The starting design is a 94-residue minibinder that lays its third strand alongside a strand of its target, a diguanylate cyclase from a Rhodospirillaceae bacterium. All structures and outcomes described here come from computation, not from experiment.

Target sequence: MACLEAGADDYLDKPLNTVELQLRIKAGKRLLNMEDMLREGAGTDISTGVVNDASFREFFRIVIAENVRENKNGALLYVQVTNHGETLAAYGFNPTESMMAGLANLLRKIARSSDLVARLSEHTFCILLQNTNWDKCLPVAEKIAAQAPNIAVMLDKGAISPIVDISATNFPQGSLNYLQILEEGERVPYSEVRMAHQNAESSGDGPAEVASAPPS

Starting design: MFEYLYSEEFKEALRKRVHKIVKEYLAENGLPGIDPSVHVEPNEIWLELPDTETGQPFIFIIMFEESVDIDLDELRERIEEAIRAQIKIVKEKQ

In silico complex, binder last:
Amino acid sequence: MACLEAGADDYLDKPLNTVELQLRIKAGKRLLNMEDMLREGAGTDISTGVVNDASFREFFRIVIAENVRENKNGALLYVQVTNHGETLAAYGFNPTESMMAGLANLLRKIARSSDLVARLSEHTFCILLQNTNWDKCLPVAEKIAAQAPNIAVMLDKGAISPIVDISATNFPQGSLNYLQILEEGERVPYSEVRMAHQNAESSGDGPAEVASAPPS
Amino acid sequence: MFEYLYSEEFKEALRKRVHKIVKEYLAENGLPGIDPSVHVEPNEIWLELPDTETGQPFIFIIMFEESVDIDLDELRERIEEAIRAQIKIVKEKQ
Repeated sequence: MACLEAGADDYLDKPLNTVELQLRIKAGKRLLNMEDMLREGAGTDISTGVVNDASFREFFRIVIAENVRENKNGALLYVQVTNHGETLAAYGFNPTESMMAGLANLLRKIARSSDLVARLSEHTFCILLQNTNWDKCLPVAEKIAAQAPNIAVMLDKGAISPIVDISATNFPQGSLNYLQILEEGERVPYSEVRMAHQNAESSGDGPAEVASAPPS
Repeated sequence: MFEYLYSEEFKEALRKRVHKIVKEYLAENGLPGIDPSVHVEPNEIWLELPDTETGQPFIFIIMFEESVDIDLDELRERIEEAIRAQIKIVKEKQ
């Protein structure tokens, strides 16, 4: 927009780079507006206050387009609460949602301001990490794994804590669109990445890439 | 229905009371340097205890029945029970 205002020229007199720049500015402005809405609580999960699934999917669609255009990478860090169903059956909805809210609060504290925390389903959170890959987000996963057990919902009849499985997928992935990454993207468990990293440190070789892990 | 009776003044008074209870209990158990964060919500109280050795927070969510009647002696017992196990863990790491 500033280029158009500065030039006051019609479209035909501008170089092709100017048109492309305007399209990129418009896309970037849409991404920034969406981030502002999500950070202000619009499109959030009622129980946890993090971004809901529908709003996250729309935001991720925009992020993928931007990352492809700028040759940038990111990761989706999945945090699955494996005892959600058991807790729901034993203690009911309200204690289970408080457990999820406690975990969401932890995730927001671990996440940076540039990261986005979302709830994708009743039992799964996701952190959208930009400008990174699985190796670089390992410390985030380590904090979550170490701290999730320190969350306790104290009831008259006992206490419940989230039990979490952590995995991640890198993006972009070839020609996969945002839905294919969410549904079909290879999720590499935190335990596999940590083990590969530890082995590389012991041998003096650099960490093995996640892609060198067993395929499946 | 009783959720309509929770004024901001009542929530702040409850927060301060809980904070004092937690600080006193921590000091009695050899942990006077821990400063808890307390947040009051309808039907639950959130306690965050920083772990100064590891930097890992401990988060306790003390849930009450939907009744708004809060027995202060019961509240103290619930708070102490919530953090007692954690205090034991912290001391065992030392």

Binder residues I59, I61 and M63 form backbone hydrogen bonds with target N150, A152 and M154. The binder's second strand faces a target helix, where E44 hydrogen-bonds to S98, W46 rests against A101, G102 and N105, and E48 forms a salt bridge with K109. From the binder's second helix, R78 reaches target M154 and D156. Each variant is built on the best design so far, called the working design, and compared with it.

## Variant 1: position 59

The first substitution is I to P at position 59, where the isoleucine pairs its backbone with target N150 and A152 and touches I151. It is predicted to destabilize the complex severely and is dropped. The model finds no reliable placement for the binder. Proline lacks an amide hydrogen and fits poorly within a strand, so it probably breaks the pairing.

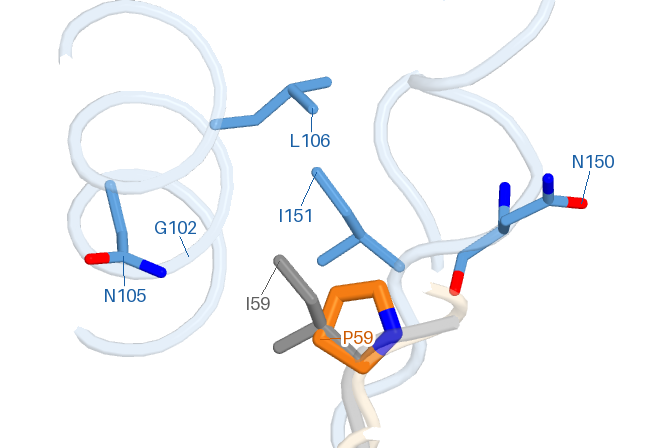
I to P at position 59, overlaid on the earlier pose, with the old side chain gray, the new one orange, and target G102, N105, L106, N150 and I151 blue. Here and below, any dashes link polar atoms that lie close in one sampled model; the text goes by what most predictions agree on, which may be fewer bonds.

## Variant 2: position 60

Next comes F to M at position 60, a third-strand residue that only grazes target A152 and M154. Predicted binding is essentially unchanged, and F60 stays. Methionine brushes A152 alone, and the binder shifts, gaining some contacts and losing others. The ring seems to contribute little in this pose.

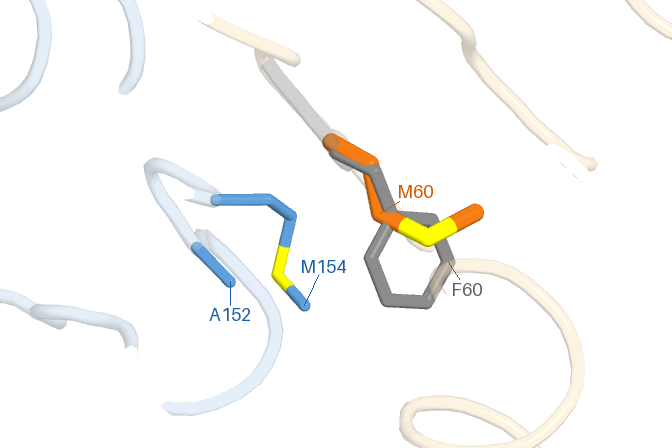
F to M at position 60, beside target A152 and M154.

## Variant 3: position 78

In the second helix, R to E at position 78 replaces a residue that hydrogen-bonds to the backbone of target M154 and forms a salt bridge with D156. The calculation disfavors it, so R78 is retained. Both interactions vanish and the pose shifts. Repulsion probably adds to the cost, since the glutamate joins binder E65 and E74 near the acidic target D156.

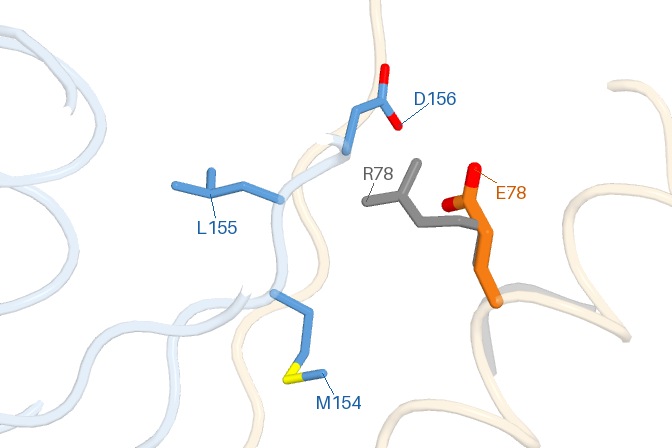
R to E at position 78, with target M154, L155 and D156.

## Variant 4: positions 48, 58 and 61

This variant combines E to Y at position 48, F to W at position 58 and I to K at position 61. E48 pairs with target K109, the loop residue F58 leans on target N150, and I61 touches target S98 and V153 while its backbone bonds to A152 and M154.

By the model, the variant is far less likely to bind, and it is discarded. No dependable pose emerges. Burying a lysine's charge in the middle of the paired strand is a plausible cause, but the three effects cannot be separated.

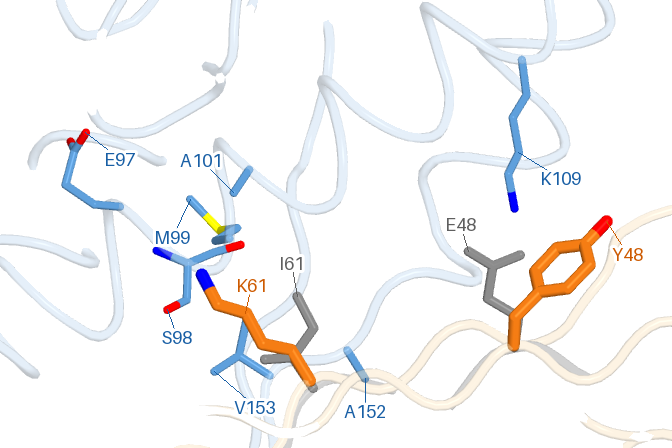
I to K at position 61 and E to Y at position 48, overlaid on the earlier pose, with target residues including S98, K109, A152 and V153.

## Variant 5: position 48

Here E to V at position 48 alters the second-strand partner of target K109 on its own. The calculation has no real preference, and E48 is kept. Valine makes only glancing contact with K109, and binder M63 loses touch with target S98. The salt bridge appears dispensable, as ion pairs exposed to water often are.

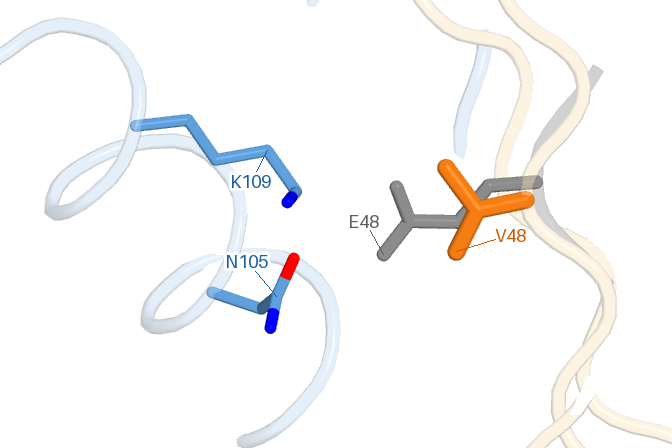
E to V at position 48, near target N105 and K109.

## Variant 6: position 56

In the loop before the third strand, Q to D at position 56 changes a residue lying against target Q147. This is predicted to improve binding greatly, and the variant becomes the working design. The aspartate keeps that contact and adds a hydrogen bond to Q147 as the pose adjusts. A short carboxylate is a good acceptor for a glutamine amide and may anchor the loop more firmly.

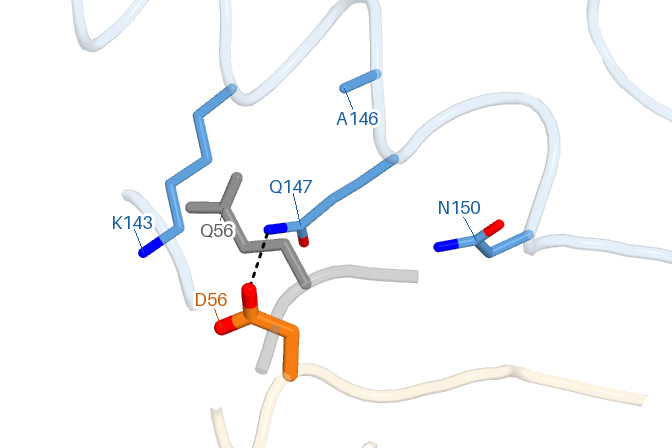
Q to D at position 56, with target K143, A146, Q147 and N150.

## Variant 7: position 50

The substitution P to Y at position 50 affects a loop residue with no lasting target contact. It is predicted to impair binding and is not kept. Tyrosine hydrogen-bonds to target K109, and the shifted binder gains bonds to target P149 and N150, while its R78 loses the bond to the M154 backbone. That loss, or the loss of proline's rigidity, may outweigh the new bonds.

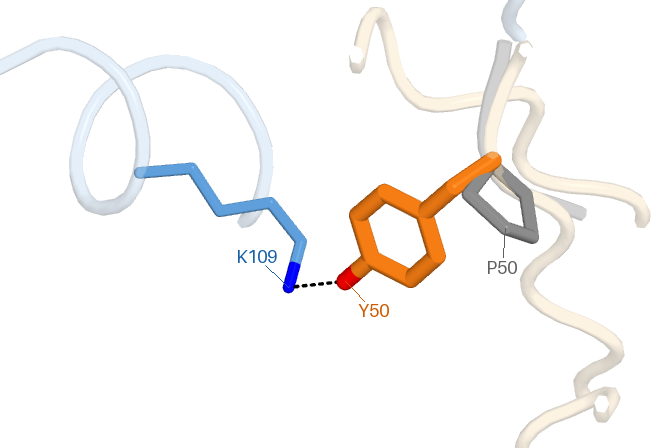
P to Y at position 50, near target K109, with the old binder overlaid on the new pose.

## Variant 8: position 60

With F to L at position 60, a smaller side chain replaces a ring that now just skims target A152. The variant is about as likely to bind, by the model, so F60 remains. Leucine skims A152 too. The pose moves and contacts appear elsewhere, including a salt bridge from binder E66 to target K29, but they bring no evident advantage.

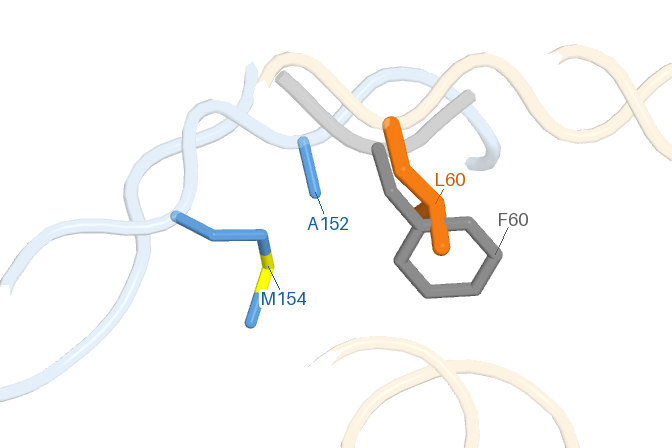
F to L at position 60, near target A152 and M154, with the old binder overlaid on the new pose.

## Variant 9: position 82

In the second helix, A to T at position 82 enlarges a residue that sits against target M154. The predicted stability of the complex hardly changes, and A82 stays. Threonine makes the same contact in a shifted pose, which suggests there is room for it but nothing more to gain.

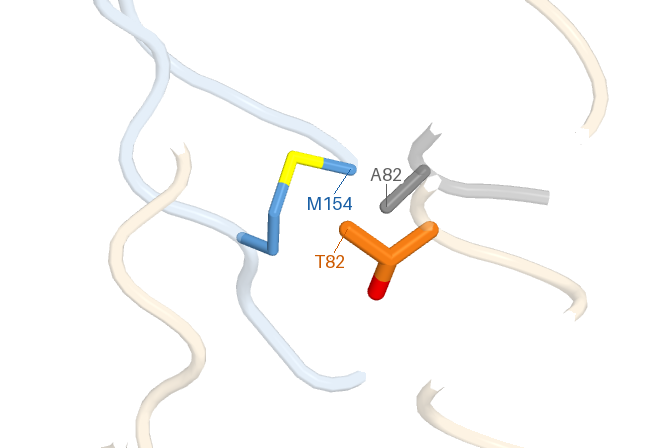
A to T at position 82, beside target M154.

## Variant 10: positions 3, 11 and 86

Three substitutions arrive together: E to S at position 3 near the N terminus, K to L at position 11 in the first helix, and Q to R at position 86 in the second. None of the old residues touches the target consistently. The combination is predicted to stabilize the complex, and all three join D56 in the working design.

The new residues make no consistent contact either, but the binder settles differently. Its P57 now meets target Q147 and forms a backbone hydrogen bond to N150, and its F60 presses on target A152, while its I59 leaves target I151. The benefit is probably indirect and cannot be assigned to any one substitution.

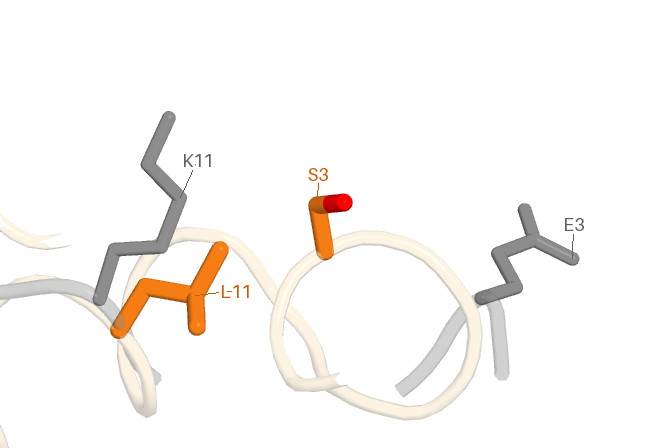
E to S at position 3 and K to L at position 11, with the old binder overlaid on the new pose and no target residue close enough to draw.

## Variant 11: positions 4, 39 and 62

This variant carries Y to N at position 4, H to E at position 39 and I to L at position 62. Y4, in a loop, and H39, in the first strand, have no regular target partner, whereas I62 in the third strand touches target M154. The calculation is indifferent, and none is carried forward. Leucine preserves the M154 contact, as might be expected of a similar hydrophobic side chain.

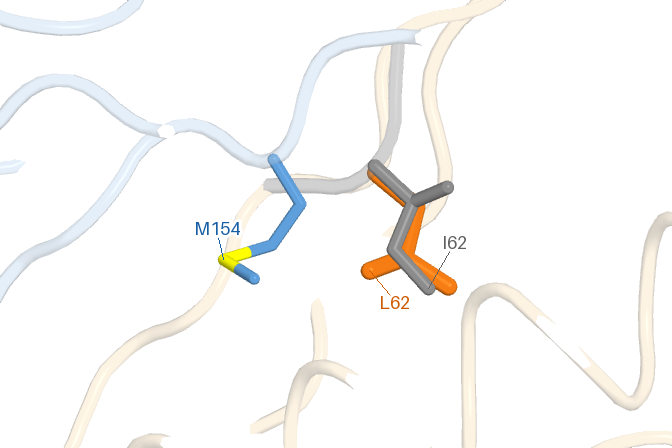
I to L at position 62, beside target M154.

## Variant 12: position 60

The substitution F to L at position 60 returns, now in a working design whose ring lies against both target A152 and M154. It is disfavored by the calculation, and F60 is retained. Leucine scarcely reaches A152, and binder P57 loses its contacts with target K109, Q147 and N150. The ring apparently supports the newer pose, so a substitution that is neutral in one background can be costly in another.

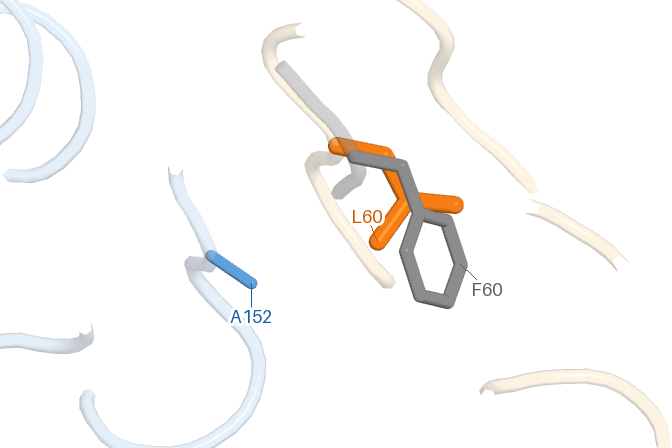
F to L at position 60, near target A152, with the old binder overlaid on the new pose.

## Variant 13: position 90

Late in the second helix, V to K at position 90 puts a charge at a site with no persistent target contact. The model makes this variant less likely to bind, and it is set aside. Lysine finds no partner either, but binder P57 slips from target K109 and N150, and binder I59 from target N105. These losses may account for the result, though the contacts do not explain why the binder moves.

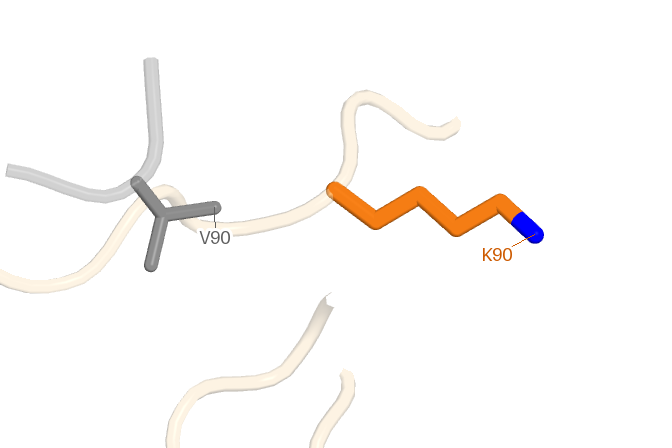
V to K at position 90, with the old binder overlaid on the new pose and no target residue within drawing range.

## Variant 14: position 2

At the N terminus, F to L at position 2 changes a residue with no settled place on the target. Predicted binding stays level, and F2 is kept. Leucine also makes no lasting contact. In the shifted pose, binder R78 loses its hydrogen bond to the target M154 backbone, suggesting that this bond alone is not decisive.

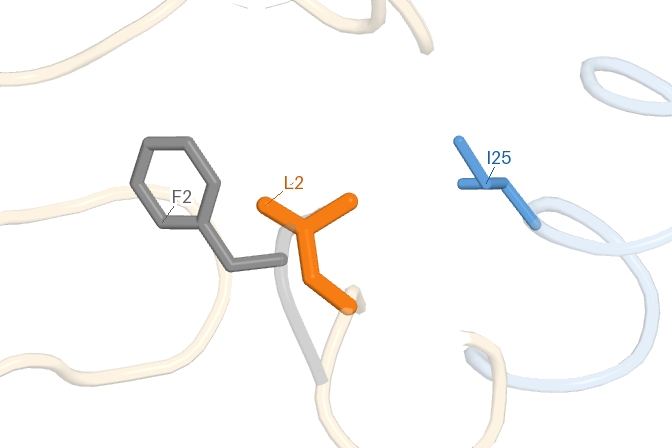
F to L at position 2, with target I25 and the old binder overlaid on the new pose.

## Variant 15: position 58

Just before the third strand, F to L at position 58 replaces the ring resting on target N150. It is predicted to impair binding sharply, so F58 stays. Leucine hardly reaches N150, and binder P57 again loses its hold on target K109, Q147 and N150. The broad aromatic face probably helps seat the whole loop.

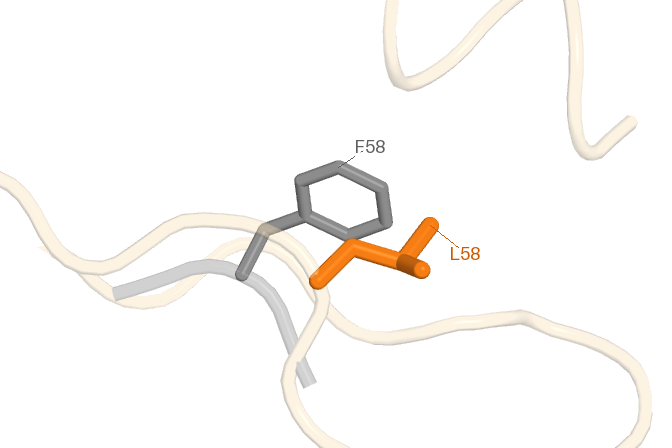
F to L at position 58, with the old binder overlaid on the new pose and no target residue near enough to show.

## Variant 16: positions 60, 65 and 82

Here F to L at position 60 is joined by E to D at position 65 and A to T at position 82. F60 contacts target A152 and M154, the loop residue E65 now has no steady partner, and A82 only brushes target M154. The calculation strongly disfavors the set, and it is dropped.

Threonine meets M154, but leucine merely grazes target N150 and A152, and aspartate finds no partner. Binder P57 loses its bond to N150, and binder I62 leaves M154. Removing the ring likely explains part of the decline, as in variant 12, while the share of the other substitutions is unresolved.

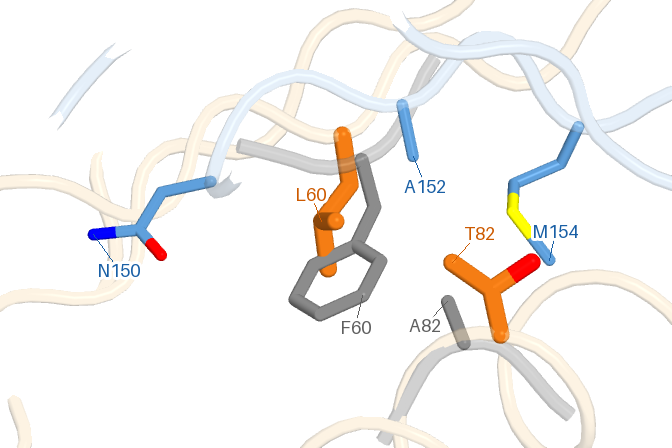
F to L at position 60 and A to T at position 82, near target N150, A152 and M154, with the old binder overlaid on the new pose.

## Variant 17: position 57

The substitution P to S at position 57 alters a loop residue that nestles against target L106, K109 and Q147 and bonds through its backbone to N150. It is predicted to destabilize the complex greatly, and P57 is retained. Serine keeps only faint contact with Q147 and N150, and binder I89 and K93 lose contacts with target N150 and A146, respectively. Proline probably supplies both a nonpolar surface and a fixed backbone, which a small, flexible serine cannot.

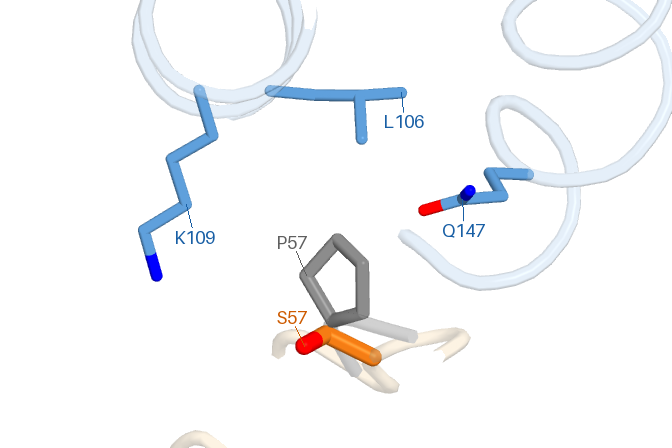
P to S at position 57, with target L106, K109 and Q147.

## Variant 18: position 67

In the loop after the third strand, S to D at position 67 adds a charge where there is no sustained target contact. It is neither favored nor disfavored by the calculation, so S67 remains. Aspartate also fails to engage the target, which probably explains the lack of effect.

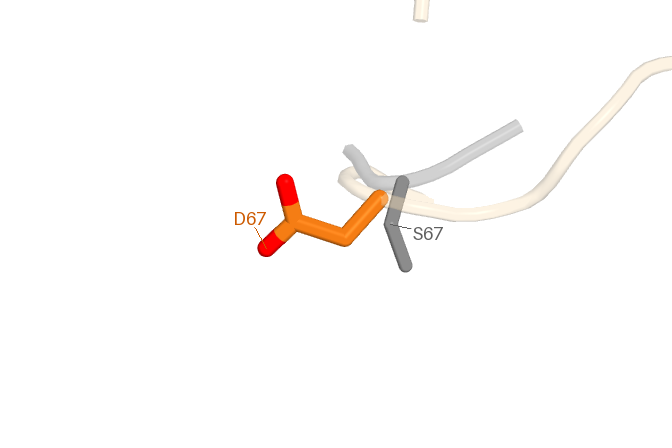
S to D at position 67, with no target residue close enough to draw.

## The resulting design

The best design overall is variant 10, which the calculation strongly favors over the start. It carries E to S at position 3, K to L at position 11, Q to D at position 56 and Q to R at position 86.

Final design: MFSYLYSEEFLEALRKRVHKIVKEYLAENGLPGIDPSVHVEPNEIWLELPDTETGDPFIFIIMFEESVDIDLDELRERIEEAIRARIKIVKEKQ

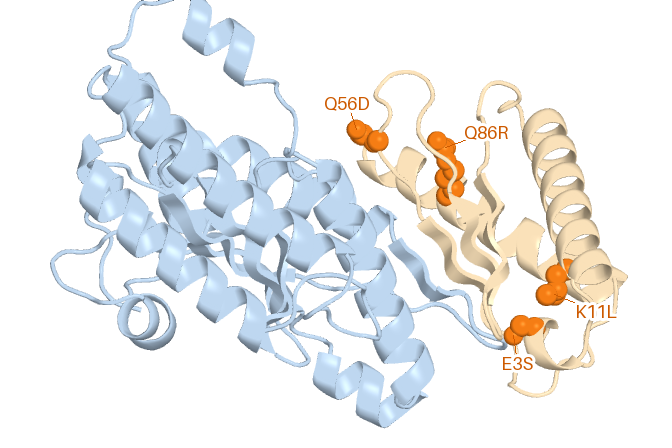
The whole final complex, with the target pale blue, the binder pale orange, and side chains that differ from the start as orange spheres.

The predictions favor a binder that pairs a strand with target N150 to M154, with hydrophobic side chains at binder positions 59, 61 and 63 and with W46 lying on the neighboring target helix. In the loop before that strand, they favor aspartate at 56 to bond with target Q147, proline at 57 against target L106, K109 and Q147, and phenylalanine at 58 on target N150. Once that loop is seated, phenylalanine is also preferred to leucine at 60. Near target D156, arginine at 78 is preferred to glutamate.

The predictions tolerate valine at 48, leucine at 62 and threonine at 82 in at least one background, without rewarding them. They argue against proline at 59, an acid at 78, and loss of the rings at 57, 58 or 60 in the final pose. Tyrosine at 50 and lysine at 90 are disfavored as well, so even sites outside the interface need care.